Q: The target is a DUF3802 family protein: MTPAKISDACTEFLSLIEVLDDAYWEASTIPNKDTIYDVLSVFQQEAAELNKLSIQDHHYPYEMITEGIRQVSPKLHRLQASVSQVVERTQTQVRLRQLLKNVMLIIEQQANRWSSHE

The starting antibody Fv, numbered sequentially along each chain, is: VH: QVQLQQSGPRLVRPSQTLSLTCAISGDSINNIDVWWSWIRQSPSRGLEWLGRTYVAAGTINDYAVSVKSRITVNPDTSRNQFTLQLNSVTPEDTALYYCARAPQTGITGLGRSFAYWGQGTLVTVSS VL: QSALTQPASVSGSPGQSITISCTGTSSDFGARTPVNWYQQHPDKAPKVLLYETSKRPSGVSSRFSGSKSGNTASLTISGLQAEDQADYHCSSKTVDVPGVFGGGTKLTVL

A: All structures and binding changes discussed here are computed predictions, not experimental observations.

Q: What is your verdict on VH I32W and G106K with VL R32Q: a help, a hindrance, or neither?

A: A large hindrance to predicted binding. In the baseline, VH I32 rests against target A48 and N51, the VH G106 backbone hydrogen-bonds to target D21, and VL R32 contacts target E26 and S28. The mutant cannot be placed reliably. The bulkier VH residues may crowd the interface, but no single substitution can be blamed.

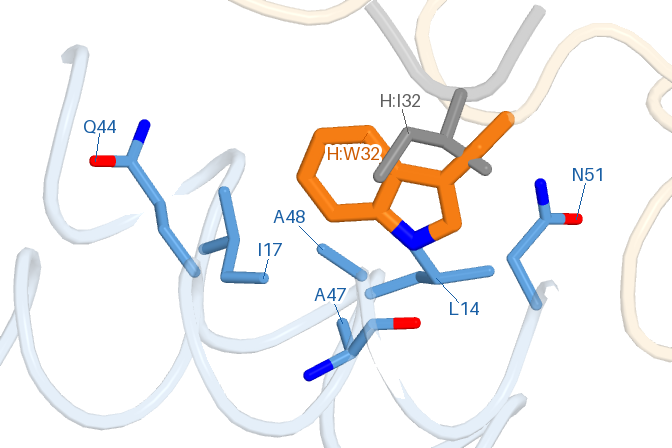
VH I32W, with the old side chain gray, the new one orange, and target residues including A48 and N51 blue. Dashes in these pictures mark polar contacts in a single prediction; the text follows the consensus of the predictions, so the two can differ.

Q: Are VH A56N and T105Y with VL K93H expected to enhance or reduce affinity?

A: They are expected to reduce it greatly. VH A56 normally meets target N51, VH T105 meets target D21, and VL K93 forms a salt bridge with target D22. Mostly uncharged histidine would replace that lysine poorly, though the mutant's binding geometry is too uncertain to confirm this.

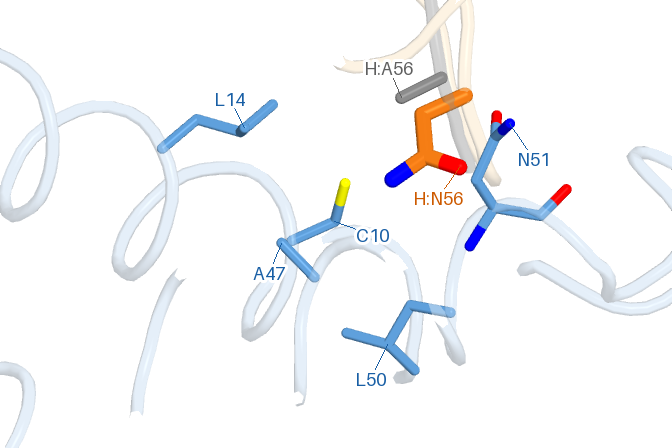
VH A56N with target L50 and N51.

Q: Does VL T33A push affinity up or down?

A: Neither direction, the prediction suggests. Threonine and alanine both merely graze target R89, so there seems little to lose. The baseline stays.

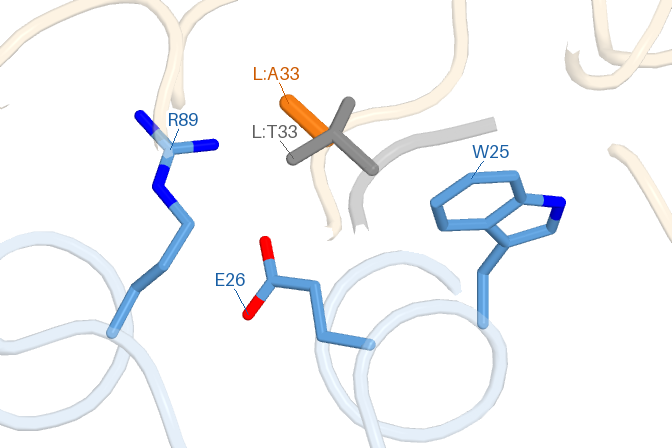
VL T33A with target W25, E26 and R89.

Q: Suppose VH Y54D, VL S27G and VL R32K are introduced. What happens to binding?

A: It is predicted to weaken, and no dependable complex emerges. In the baseline, VH Y54 covers target L14, the VL S27 backbone hydrogen-bonds to target R89, and VL R32 meets target E26 and S28. Putting charged aspartate beside a leucine is one plausible cost.

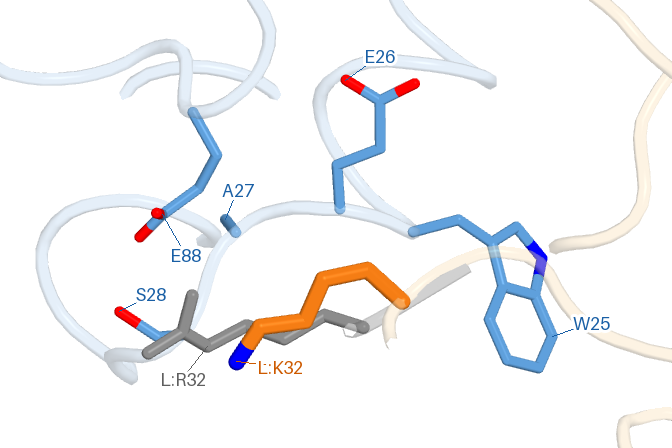
VL R32K with target E26 and S28.

Q: Are VH D33N, Q104L and A115S a help or a hindrance?

A: A predicted help, and this mutant becomes the baseline. VH 33 and 115 have no lasting target contact before or after, while VH 104 goes from brushing target L14, I17 and D21 to brushing L14 and E18. Hydrogen bonds appear from VH W35 to target E18 and from the VL S27 backbone to target Q91, while one from VH N30 to target N51 disappears. The benefit may be indirect, and belongs to the group.

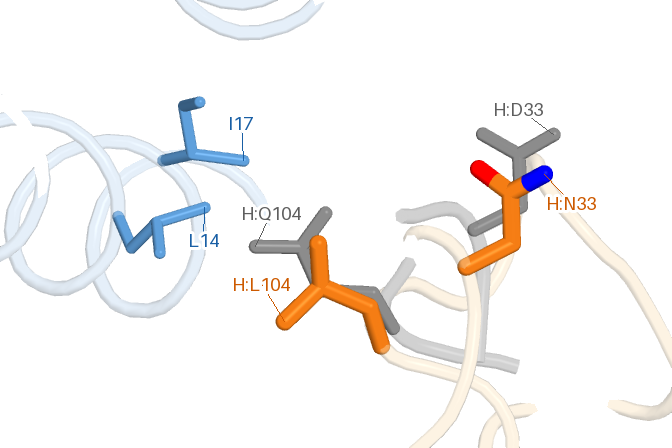
VH Q104L and D33N with target L14 and I17.

Q: Should VH Y54F with VL T94N be affinity-enhancing or affinity-reducing?

A: Neither is expected, so the pair is not kept. Phenylalanine covers target L14 as tyrosine does, suggesting that the ring matters more than the hydroxyl. Neither residue at VL 94 consistently reaches the target.

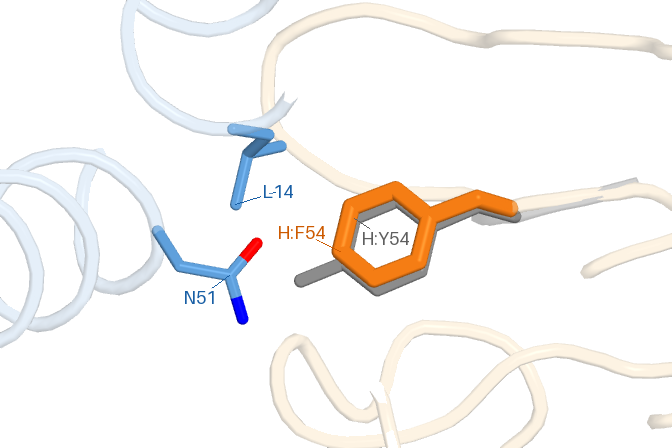
VH Y54F with target L14 and N51.

Q: Does VH A102V move affinity up or down?

A: Down, as modelled. Neither side chain holds a target contact, and VL R32 even gains hydrogen bonds to the backbone of target E26 and A27. The contacts do not explain the decline.

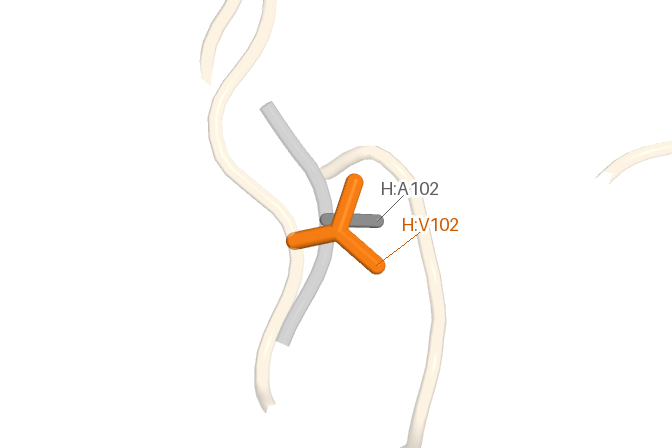
VH A102V, with no target residue close enough to draw.

Q: What would VH I60H with VL F29R and K93V do to binding?

A: Predicted binding weakens. VH 60 still contacts target T11 and L14, and VL 29 trades a glancing contact with target R89 for one with E88. Valine at VL 93 loses the salt bridge to target D22, and VL V95 loses its packing against target Q91 and R95. Those losses may outweigh new contacts elsewhere.

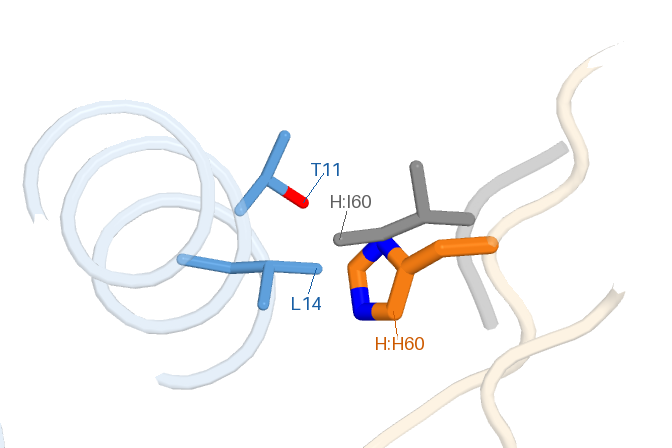
VH I60H with target T11 and L14.

Q: What is your verdict on VH A56Y and G58M with VL S27N?

A: Neither help nor hindrance in the prediction, so the baseline stands. VH Y56 reaches beyond target N51 to C10 and L50, and VH M58 meets target S7. However, VL 27 loses its backbone hydrogen bonds to target R89 and Q91, so gains and losses may cancel.

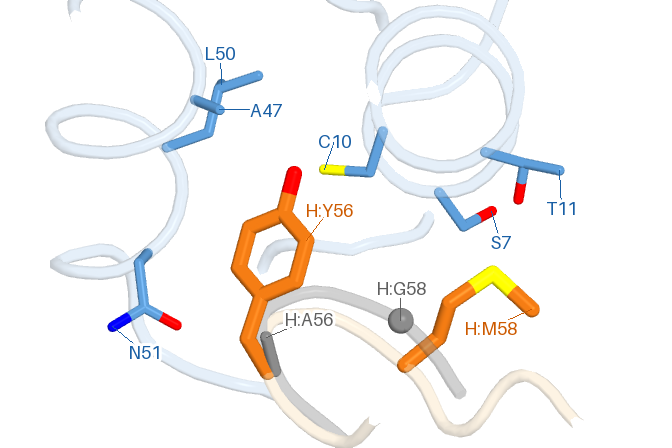
VH A56Y and G58M with target S7, C10, L50 and N51.

Q: Is VH A57G expected to enhance or reduce affinity?

A: It is expected to reduce it. Alanine nestles against target C10 and N51, with backbone hydrogen bonds to target N51 and H58. Glycine keeps only the bond to N51. Removing the methyl group probably costs packing and loosens the loop.

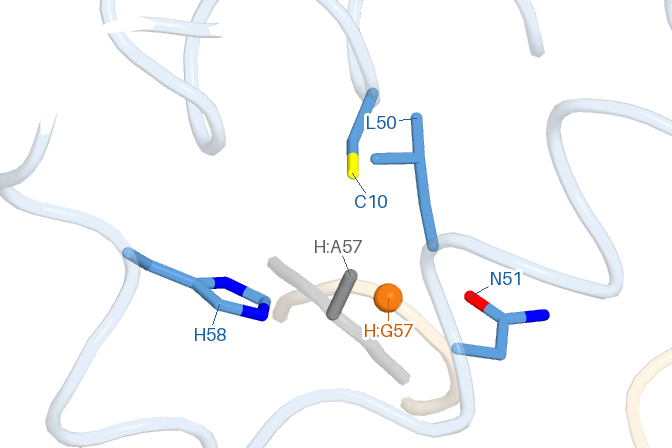
VH A57G with target C10, N51 and H58.

Q: Do VH T59V and S115D push affinity up or down?

A: Down, by the computation. Neither position steadily engages the target before or after, so the contacts offer no clear reason.

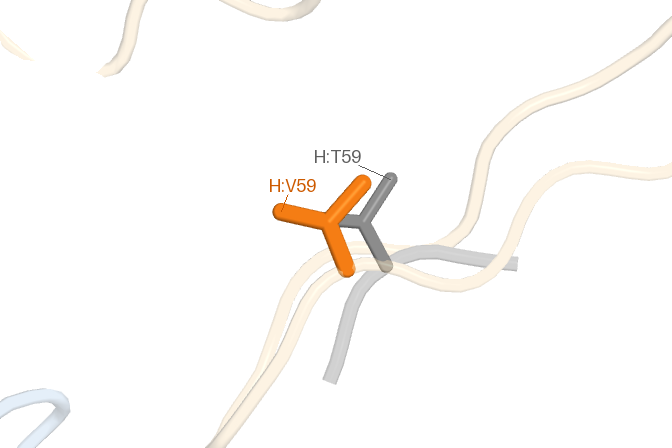
VH T59V, with no target residue near enough to show.

Q: Suppose VH G106D is introduced. What happens?

A: Binding is predicted to weaken. The backbone hydrogen bond to target D21 survives, and aspartate adds packing and a hydrogen bond with target W25. But its negative charge lies close to that of target D21, and repulsion probably outweighs the additions.

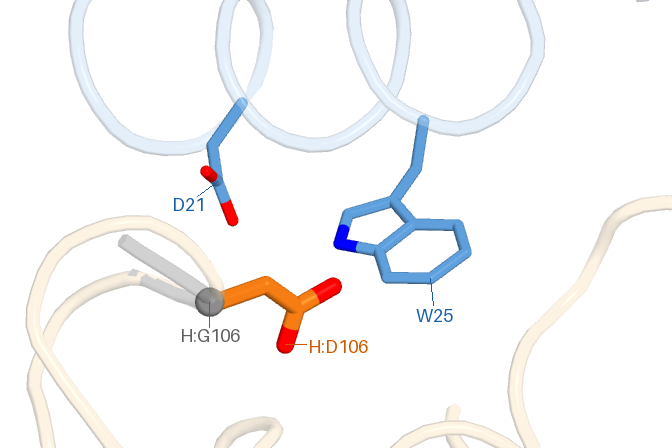
VH G106D with target D21 and W25.

Q: Do VH A57L and G58S help, hinder, or neither?

A: They help predicted binding, and both enter the baseline. Where alanine lies against target C10 and N51, leucine also reaches L14, A47 and L50, plausibly filling a largely hydrophobic patch. VH 58 makes only light contacts as either residue. This mutant alone cannot separate their contributions.

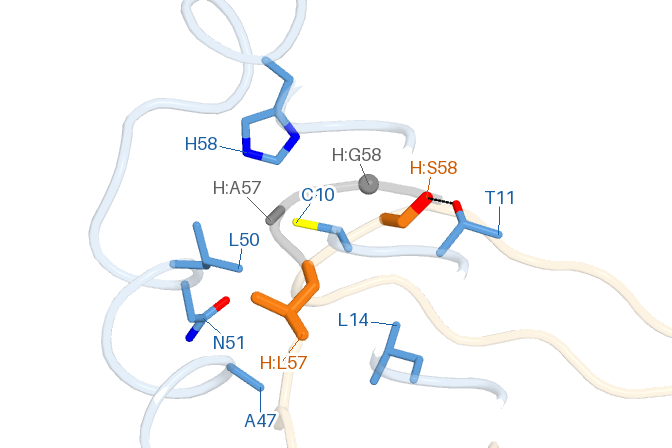
VH A57L and G58S with target C10, L14, A47, L50 and N51.

Q: Are VH R52Y and VL D28Y expected to be enhancing or reducing?

A: Strongly reducing, according to the prediction. In the baseline, VH R52 forms a salt bridge with target E18, and the VL D28 backbone hydrogen-bonds to target R89. Tyrosine cannot supply arginine's charge, but without a trustworthy mutant complex the cause remains uncertain.

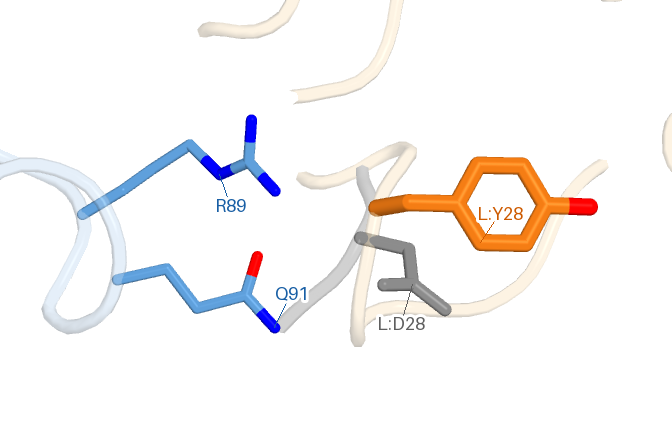
VL D28Y with target R89 and Q91.

Q: Does VH S58G send affinity up or down?

A: Up, as predicted, and the restored glycine joins the baseline. Serine skims target C10, T11 and L14, whereas glycine skims target I55. VH L104 now settles against target I17, while VH I60 leaves target L14. Glycine may let the loop sit more comfortably. The reversion also isolates VH A57L as beneficial without its partner.

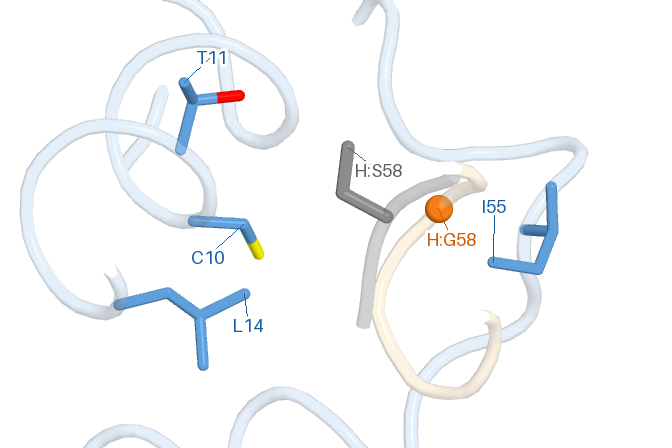
VH S58G with target C10, T11, L14 and I55.

Q: Suppose VH L57G and R112N are introduced with VL T94N. What happens to binding?

A: It is predicted to weaken sharply, with no reliable bound arrangement. The mutant gives up the leucine's hydrophobic side chain and the arginine that forms salt bridges with target D21 and D22, while VL T94 has only faint contacts to lose. Both VH substitutions are plausible causes.

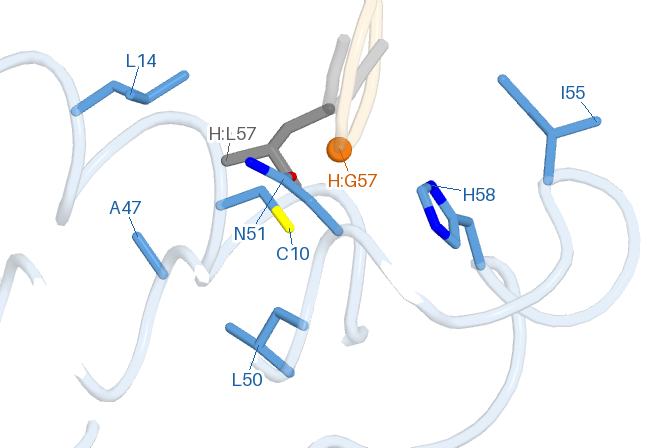
VH L57G with target C10, L14, A47, L50 and N51.

Q: Which design comes out best overall?

A: The one carrying VH D33N, A57L, Q104L and A115S, which has a confidently modelled interface and is predicted to bind far better than the start: VH: QVQLQQSGPRLVRPSQTLSLTCAISGDSINNINVWWSWIRQSPSRGLEWLGRTYVALGTINDYAVSVKSRITVNPDTSRNQFTLQLNSVTPEDTALYYCARAPLTGITGLGRSFSYWGQGTLVTVSS VL: QSALTQPASVSGSPGQSITISCTGTSSDFGARTPVNWYQQHPDKAPKVLLYETSKRPSGVSSRFSGSKSGNTASLTISGLQAEDQADYHCSSKTVDVPGVFGGGTKLTVL

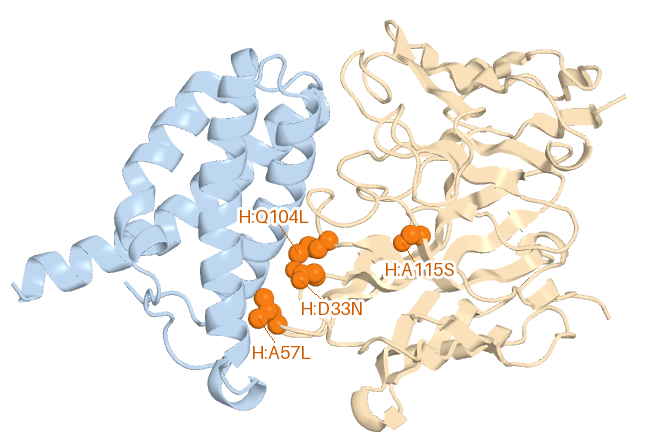
The final complex, with the target pale blue, the binder pale orange, and side chains that differ from the start as orange spheres.

Q: What does this target want from a binder?

A: The predictions favor hydrophobic contact with its helices: leucine at VH 57 against target C10, L14, A47 and L50, an aromatic ring at VH 54 over target L14, and VH L104 and I107 against target I17 and Y37/L40, respectively. They also favor positive charges facing its acidic residues, with VH R52 at target E18, VH R112 at target D21 and D22, and VL K93 at target D22, although these are only ever changed alongside other positions. VH W35 adds a hydrogen bond to target E18, while VL R32, P34 and V95 cover the regions around target W25 and Q91.

Glycine is preferred at VH 58 and 106, and alanine over valine at VH 102. The predictions argue against stripping the side chain from VH 57, giving up the salt bridges, or placing a negative charge beside target D21, even when that adds contacts.